# Antibody Fv design against a DUF6916 domain-containing protein

The target is a DUF6916 domain-containing protein from an unclassified Sphingomonas.

Target sequence: MTVKFELTTFAPHVGTVFEATAHGYDEVLTLVEARPSRRAIEGADGQPFSLLLQGRRTDLYFNSGLVTLHHAVLGTMELAISPLGPRPDGTFEYQIVFN

Starting Fv, with the heavy chain (HC) and light chain (LC) each numbered sequentially: VH: QVQLKQSGPGLVAPSQSLSITCTVSGFSISDYEFSWVRQPPGKGLEWLGVIWQNGSANYNSALKSRLTISKDNSKSQVFLKMNSLQSEDTARYYCASDDFDTGGMGYWGQGTSVTVSA VL: DVLMTQSPLSLPVSLGDQASISCRSSQSLLYLDGGVNLEWYLQKPGQSPKLLIYKASNRASGVPNRFSGSGSGTDFTLKISRVEAEDLGVYYCFQSTILPQTFGGGTKLEIK

All structures and effects on binding described here are inferred by computation, not observed in experiments.

## CDR-H2 and the light-chain loops

In round 1, HC Q53V/N54R is predicted to impair binding severely relative to the starting design. In that baseline, both CDR-H2 residues pack against target Leu84 and form backbone-to-backbone hydrogen bonds with it. HC Asn54 also rests on target Gly85 and hydrogen-bonds to Glu93 and to the backbone of Gly85 and Pro86. A long arginine would probably struggle to reproduce this short-range network, but the variant has no reliable pose to confirm that. The baseline stays.

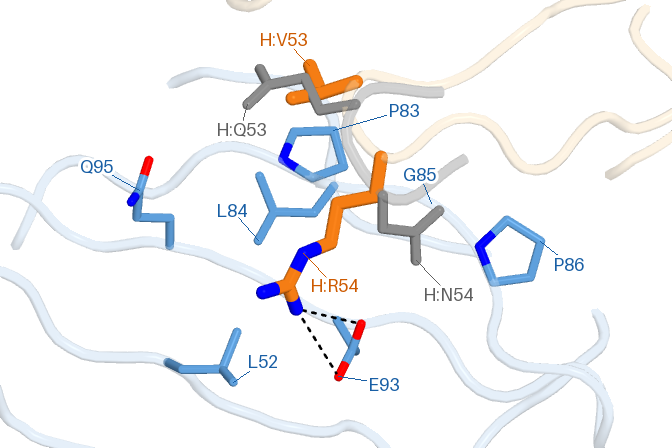
HC Q53V/N54R near target Leu84, Gly85, Pro86 and Glu93, with old side chains in gray, new ones in orange and target residues in blue. The close-ups each come from a single predicted structure, whose polar contacts are dashed; the text counts only contacts that most of the models share.

Round 2 introduces LC Y31R/T97L, which is computed to be unfavorable. LC Tyr31, in CDR-L1, packs on target Asn63 in the baseline, while LC Thr97, in CDR-L3, only grazes target Tyr61. Losing the ring or crowding the target loop could each be costly, but the variant cannot be placed with confidence. Neither mutation is kept.

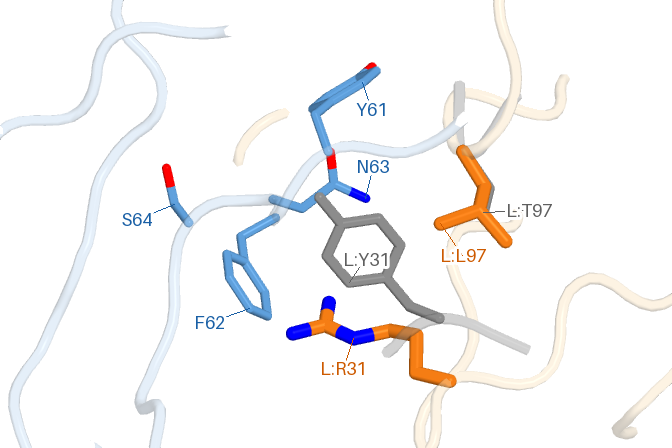
LC Y31R/T97L laid onto the earlier design's pose, beside target Tyr61, Phe62, Asn63 and Ser64.

HC N54S with LC Y31L, in round 3, is predicted to weaken binding greatly and is dropped. Again no dependable pose emerges. Serine is polar but shorter than asparagine, so it may be unable to bridge the target's strand backbone and Glu93. The simultaneous loss of the LC Tyr31 ring from target Asn63 could also contribute.

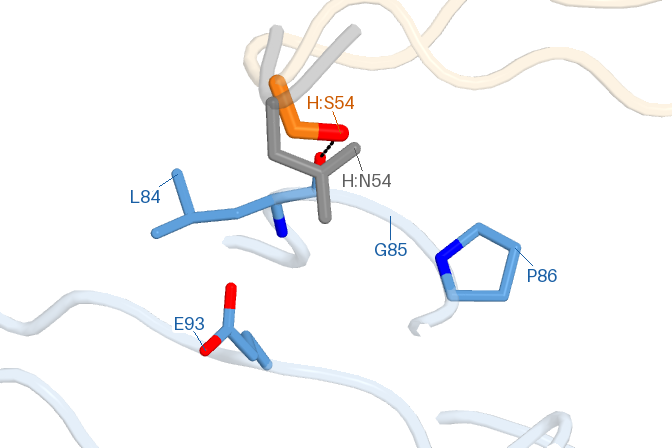
HC N54S beside target Leu84, Gly85, Pro86 and Glu93.

Round 4 combines HC Q53V with LC N37D and is predicted to improve binding. HC Val53 retains both the packing and the backbone hydrogen bond with target Leu84, as befits a bond that needs no particular side chain. LC Asp37, in CDR-L1, still packs on target Asn63 but loses the hydrogen bond that asparagine made. Asn63 instead bonds to the backbone of HC Gly103. LC Tyr31 takes over from LC Leu32 against target Tyr25, and HC Trp52 loses its packing on Leu84.

These exchanges do not single out a cause, and both mutations enter the baseline. The acceptance of valine here suggests that N54R was the main liability in round 1.

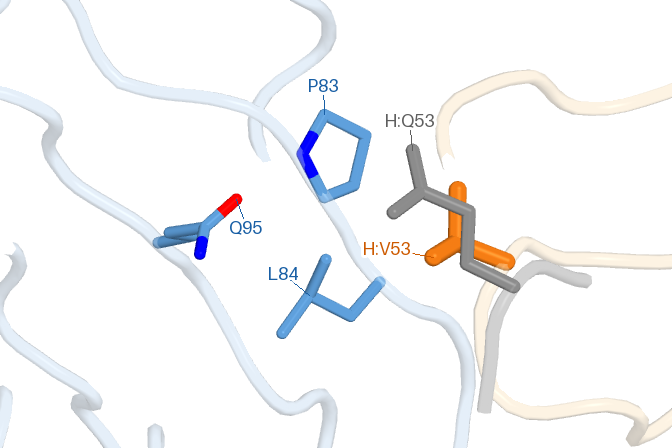
HC Q53V next to target Pro83, Leu84 and Gln95.

For HC N54H with LC L30V, round 5 predicts sharply impaired binding, and the baseline is unchanged. The variant's pose is uncertain. LC Leu30 only brushes target His23 in the baseline, so suspicion falls on HC Asn54, whose small amide a histidine ring may mimic poorly. Larger and smaller replacements at this position have now all accompanied large predicted losses, though always alongside a second mutation.

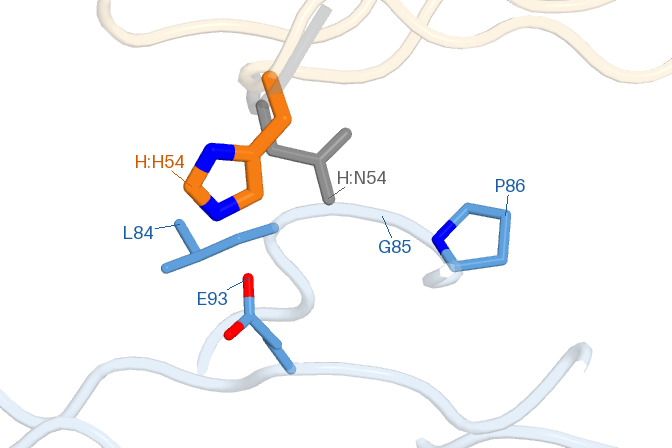
HC N54H near target Leu84, Gly85, Pro86 and Glu93.

In round 6, HC W52F with LC S96L is computed to be unfavorable. HC Trp52 spans target Tyr61, Pro83, Gly85, Pro86 and Phe92, and the smaller phenylalanine keeps all of these except Pro83. In CDR-L3, the backbone hydrogen bond from LC Ser96 to target Tyr61 disappears, leaving leucine in only faint contact with Tyr61 and Asn63. Reduced aromatic coverage, the missing bond or both could explain the result. The pair is discarded.

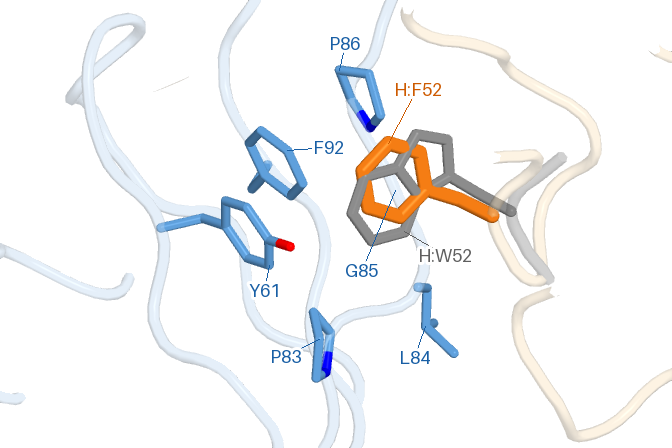
HC W52F among target Tyr61, Pro83, Gly85, Pro86 and Phe92.

## CDR-L1 and the heavy-chain contacts

Round 7, HC G103D with LC L30R, is predicted to leave binding about the same. In CDR-H3, aspartate gives up the glycine's backbone hydrogen bond to target Asn63 and only skims Asn63 and Ser64. LC Arg30 lies loosely by target His23 and Tyr25, while LC Tyr31 stops packing on Tyr25. Neither new charge finds a firm partner, and the lost contacts appear dispensable. The baseline is retained.

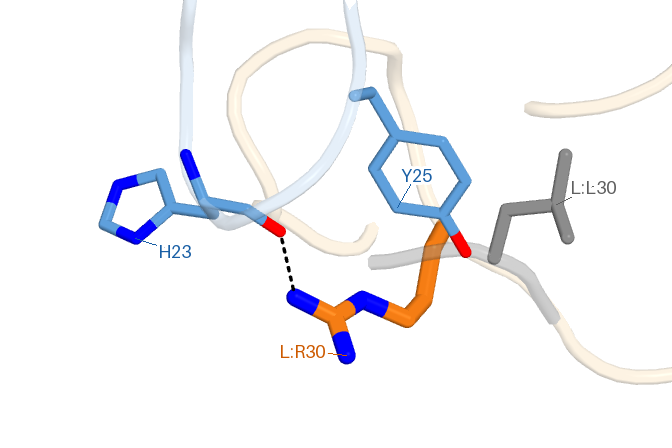
LC L30R near target His23 and Tyr25, with the old binder laid onto the new pose.

HC N58Q with LC G35P is computed to be roughly neutral in round 8 and is not adopted. HC position 58 remains at the fringe of target Pro86 with either amide. LC Gly35 scarcely reaches target His23, whereas proline packs on Tyr25, and HC Trp52 regains target Leu84. However, LC Tyr31 loses its packing on Tyr25, so the proline may simply substitute one contact for another.

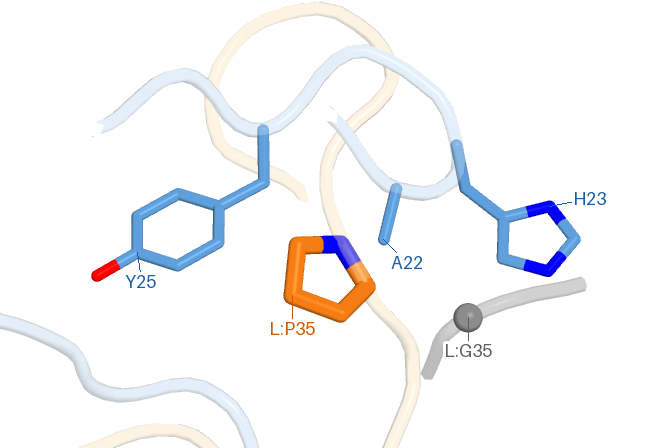
LC G35P beside target Ala22, His23 and Tyr25.

Round 9 brings HC V53R with LC Y31G, a pair predicted to strengthen binding. HC Arg53 preserves the backbone bond and packing with target Leu84 and adds a hydrogen bond to Gln95. Its long nonpolar stem suits the leucine, while its polar tip reaches a partner that valine cannot.

LC Tyr31, which in this baseline packs on target His23, Tyr25 and Leu60, gives way to a glycine that hardly meets Tyr25. LC Leu32 returns to Tyr25, and the bond between HC Gly103 and target Asn63 is lost. The gain could come from the new hydrogen bond, a more adaptable CDR-L1 or both. The two mutations are carried forward.

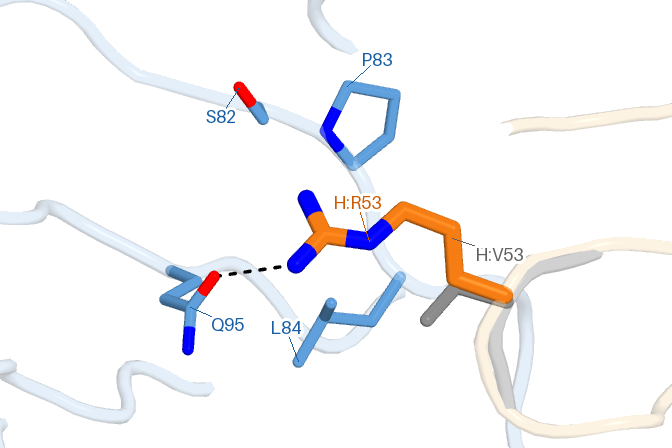
HC V53R alongside target Ser82, Pro83, Leu84 and Gln95.

Binding is predicted to weaken in round 10, with HC S56N and LC G34Y. HC Asn56 packs on target Pro86 and bonds to its backbone, just as serine does. LC Gly34 sits lightly against target Ala22 and His23, but tyrosine engages a different patch, packing on Leu66 and Glu78 and hydrogen-bonding to Thr68 and Glu78. LC Leu30 and Leu32 gain packing on target Leu60 and Val67, respectively, and HC Gly103 recovers its bond to Asn63.

The added contacts do not explain the loss, although a strained or displaced CDR-L1 is one possibility. The round 9 baseline stands.

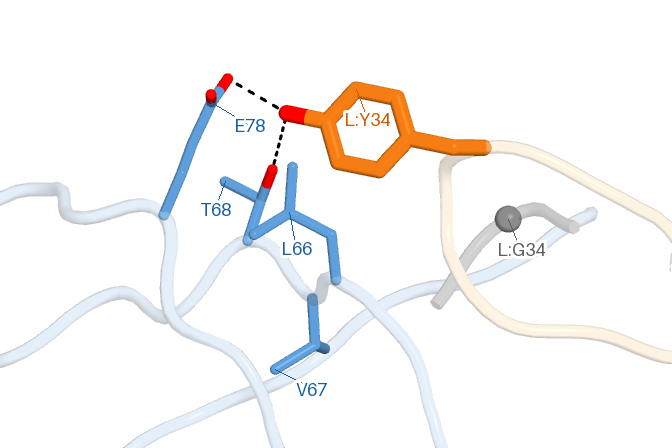
LC G34Y with target Leu66, Val67, Thr68 and Glu78, the old binder being laid onto the new pose.

## CDR-L3 and the interface periphery

In round 11, LC L30A/S96M has no appreciable predicted effect on binding. Alanine packs on target Tyr25 as leucine does. LC Met96 keeps the backbone hydrogen bond to target Tyr61 and adds packing on Asn63, and HC Gly103 bonds to Asn63 again. Size alone therefore seems an unlikely explanation for the bond lost with leucine in round 6, and the flexible, unbranched methionine may fit more easily. The baseline does not change.

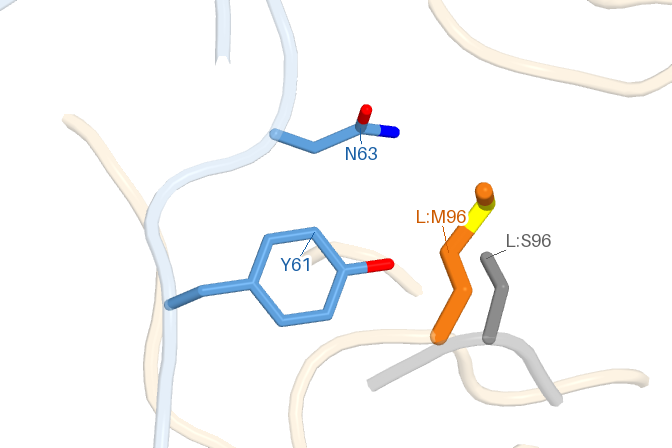
LC S96M next to target Tyr61 and Asn63.

HC N58G with LC T97D, in round 12, is predicted to impair binding and is set aside. Glycine removes a marginal contact with target Pro86, while LC position 97 stays at the edge of target Leu60 and Tyr61. The clearer losses are indirect: HC Trp52 no longer packs on target Pro83, nor LC Leu99 on Phe92. A looser CDR-H2 or a carboxylate beside hydrophobic residues might disturb this central packing.

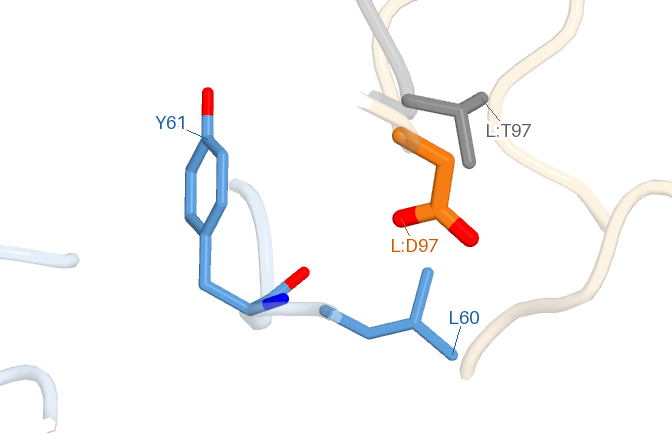
LC T97D near target Leu60 and Tyr61.

Round 13 pairs HC S30A with LC I98R and is computed to be favorable. HC position 30, in CDR-H1, makes no persistent target contact before or after. In CDR-L3, LC Arg98 packs on target Leu60, which isoleucine only grazes, plausibly because its longer side chain reaches further. New backbone hydrogen bonds also join LC Leu30 to target Tyr25 and LC Ser96 to target Asn63. The contacts point toward the light chain, but the two mutations are not tested separately. Both join the baseline.

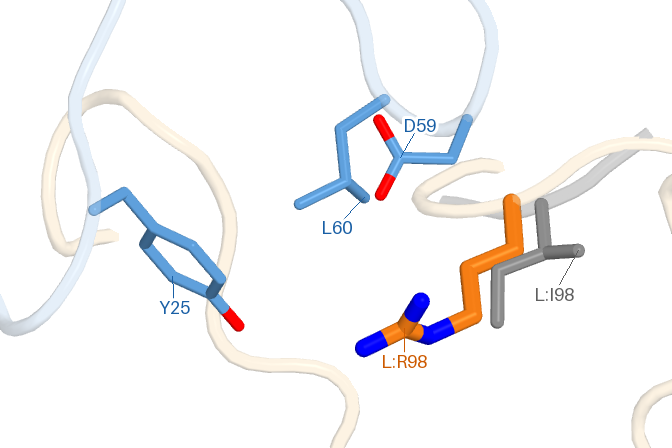
LC I98R with target Tyr25, Asp59 and Leu60.

In round 14, HC A57T with LC L30S is predicted to weaken binding. HC position 57 has no lasting target contact in either form. LC Ser30 loses both the packing and the backbone hydrogen bond that leucine makes with target Tyr25, and an extra bond from LC Ser96 to target Asn63 apparently does not compensate. Since alanine and arginine were tolerated at LC position 30 in earlier baselines, leucine may matter more once this backbone bond has formed. The pair is not retained.

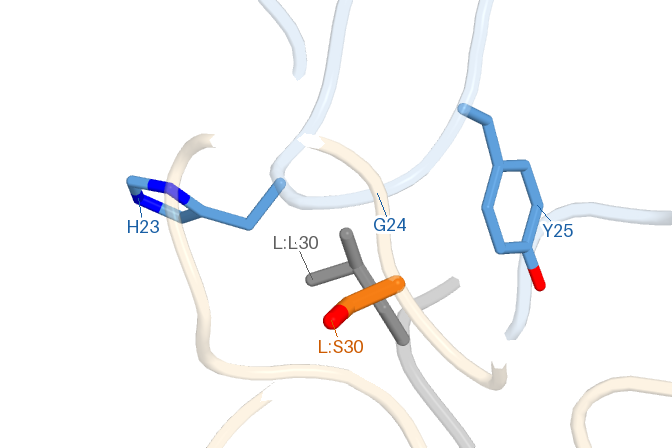
LC L30S beside target His23, Gly24 and Tyr25.

HC E33A/F100P is computed to be essentially neutral in round 15. Alanine removes a glancing CDR-H1 contact with target Pro83. In CDR-H3, proline just reaches target Ser64, where phenylalanine had no consistent contact. Both positions appear peripheral, and the baseline is kept.

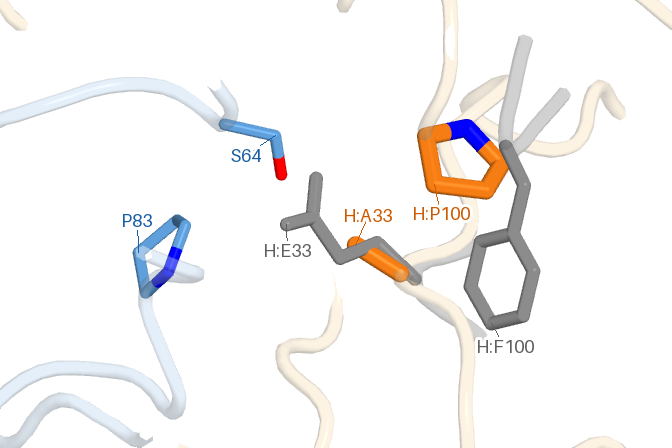
HC E33A/F100P near target Ser64 and Pro83.

## The complete interface

The best design is the round 13 baseline, carrying HC S30A/Q53R and LC Y31G/N37D/I98R. It is predicted to bind far better than the starting Fv, and its interface is modelled with confidence.

Final sequences: VH: QVQLKQSGPGLVAPSQSLSITCTVSGFSIADYEFSWVRQPPGKGLEWLGVIWRNGSANYNSALKSRLTISKDNSKSQVFLKMNSLQSEDTARYYCASDDFDTGGMGYWGQGTSVTVSA VL: DVLMTQSPLSLPVSLGDQASISCRSSQSLLGLDGGVDLEWYLQKPGQSPKLLIYKASNRASGVPNRFSGSGSGTDFTLKISRVEAEDLGVYYCFQSTRLPQTFGGGTKLEIK

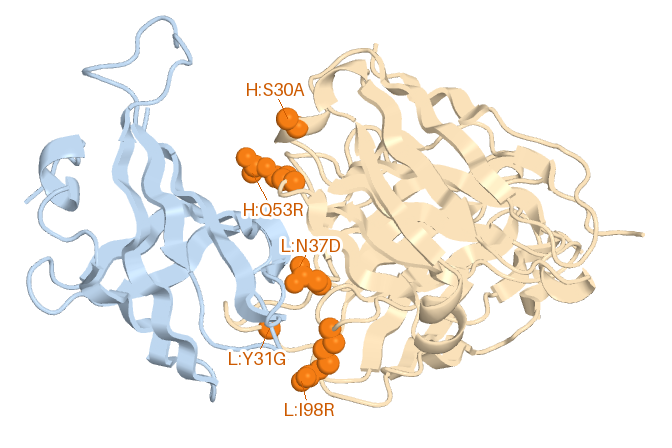
The final complex, with the target in pale blue, the binder in pale orange and side chains that differ from the start as orange spheres.

The predictions favor a CDR-H2 that pairs with the target strand around Leu84. This calls for a broad aromatic, HC Trp52, across target Tyr61, Pro83, Gly85, Pro86 and Phe92, and a compact amide, HC Asn54, bonding to the strand backbone and Glu93. HC position 53 accepts varied side chains, with arginine also reaching target Gln95. The small, polar HC Ser56 suffices at Pro86.

On the light chain, the predictions favor nonpolar packing backed by hydrogen bonds. LC Leu30 holds target Tyr25, and LC Leu32, next to the new Gly31, covers Tyr25, Glu27, Leu60, Tyr61 and Phe62. LC Asp33 rests on target Phe62, and LC Asp37 packs on Asn63, with a hydrogen bond in the final model. In CDR-L3, the backbone of LC Ser96 bonds to target Tyr61 and Asn63, and the long LC Arg98 packs on Leu60. LC Leu99 lies against target Tyr61 and Phe92, and LC Gln101 hydrogen-bonds to Tyr61.

The predictions argue most strongly against replacing HC Asn54. They also caution against shrinking HC Trp52, placing serine at LC position 30 or tyrosine at LC position 34, and putting leucine or aspartate at LC position 97, although each of these is tested only as part of a pair.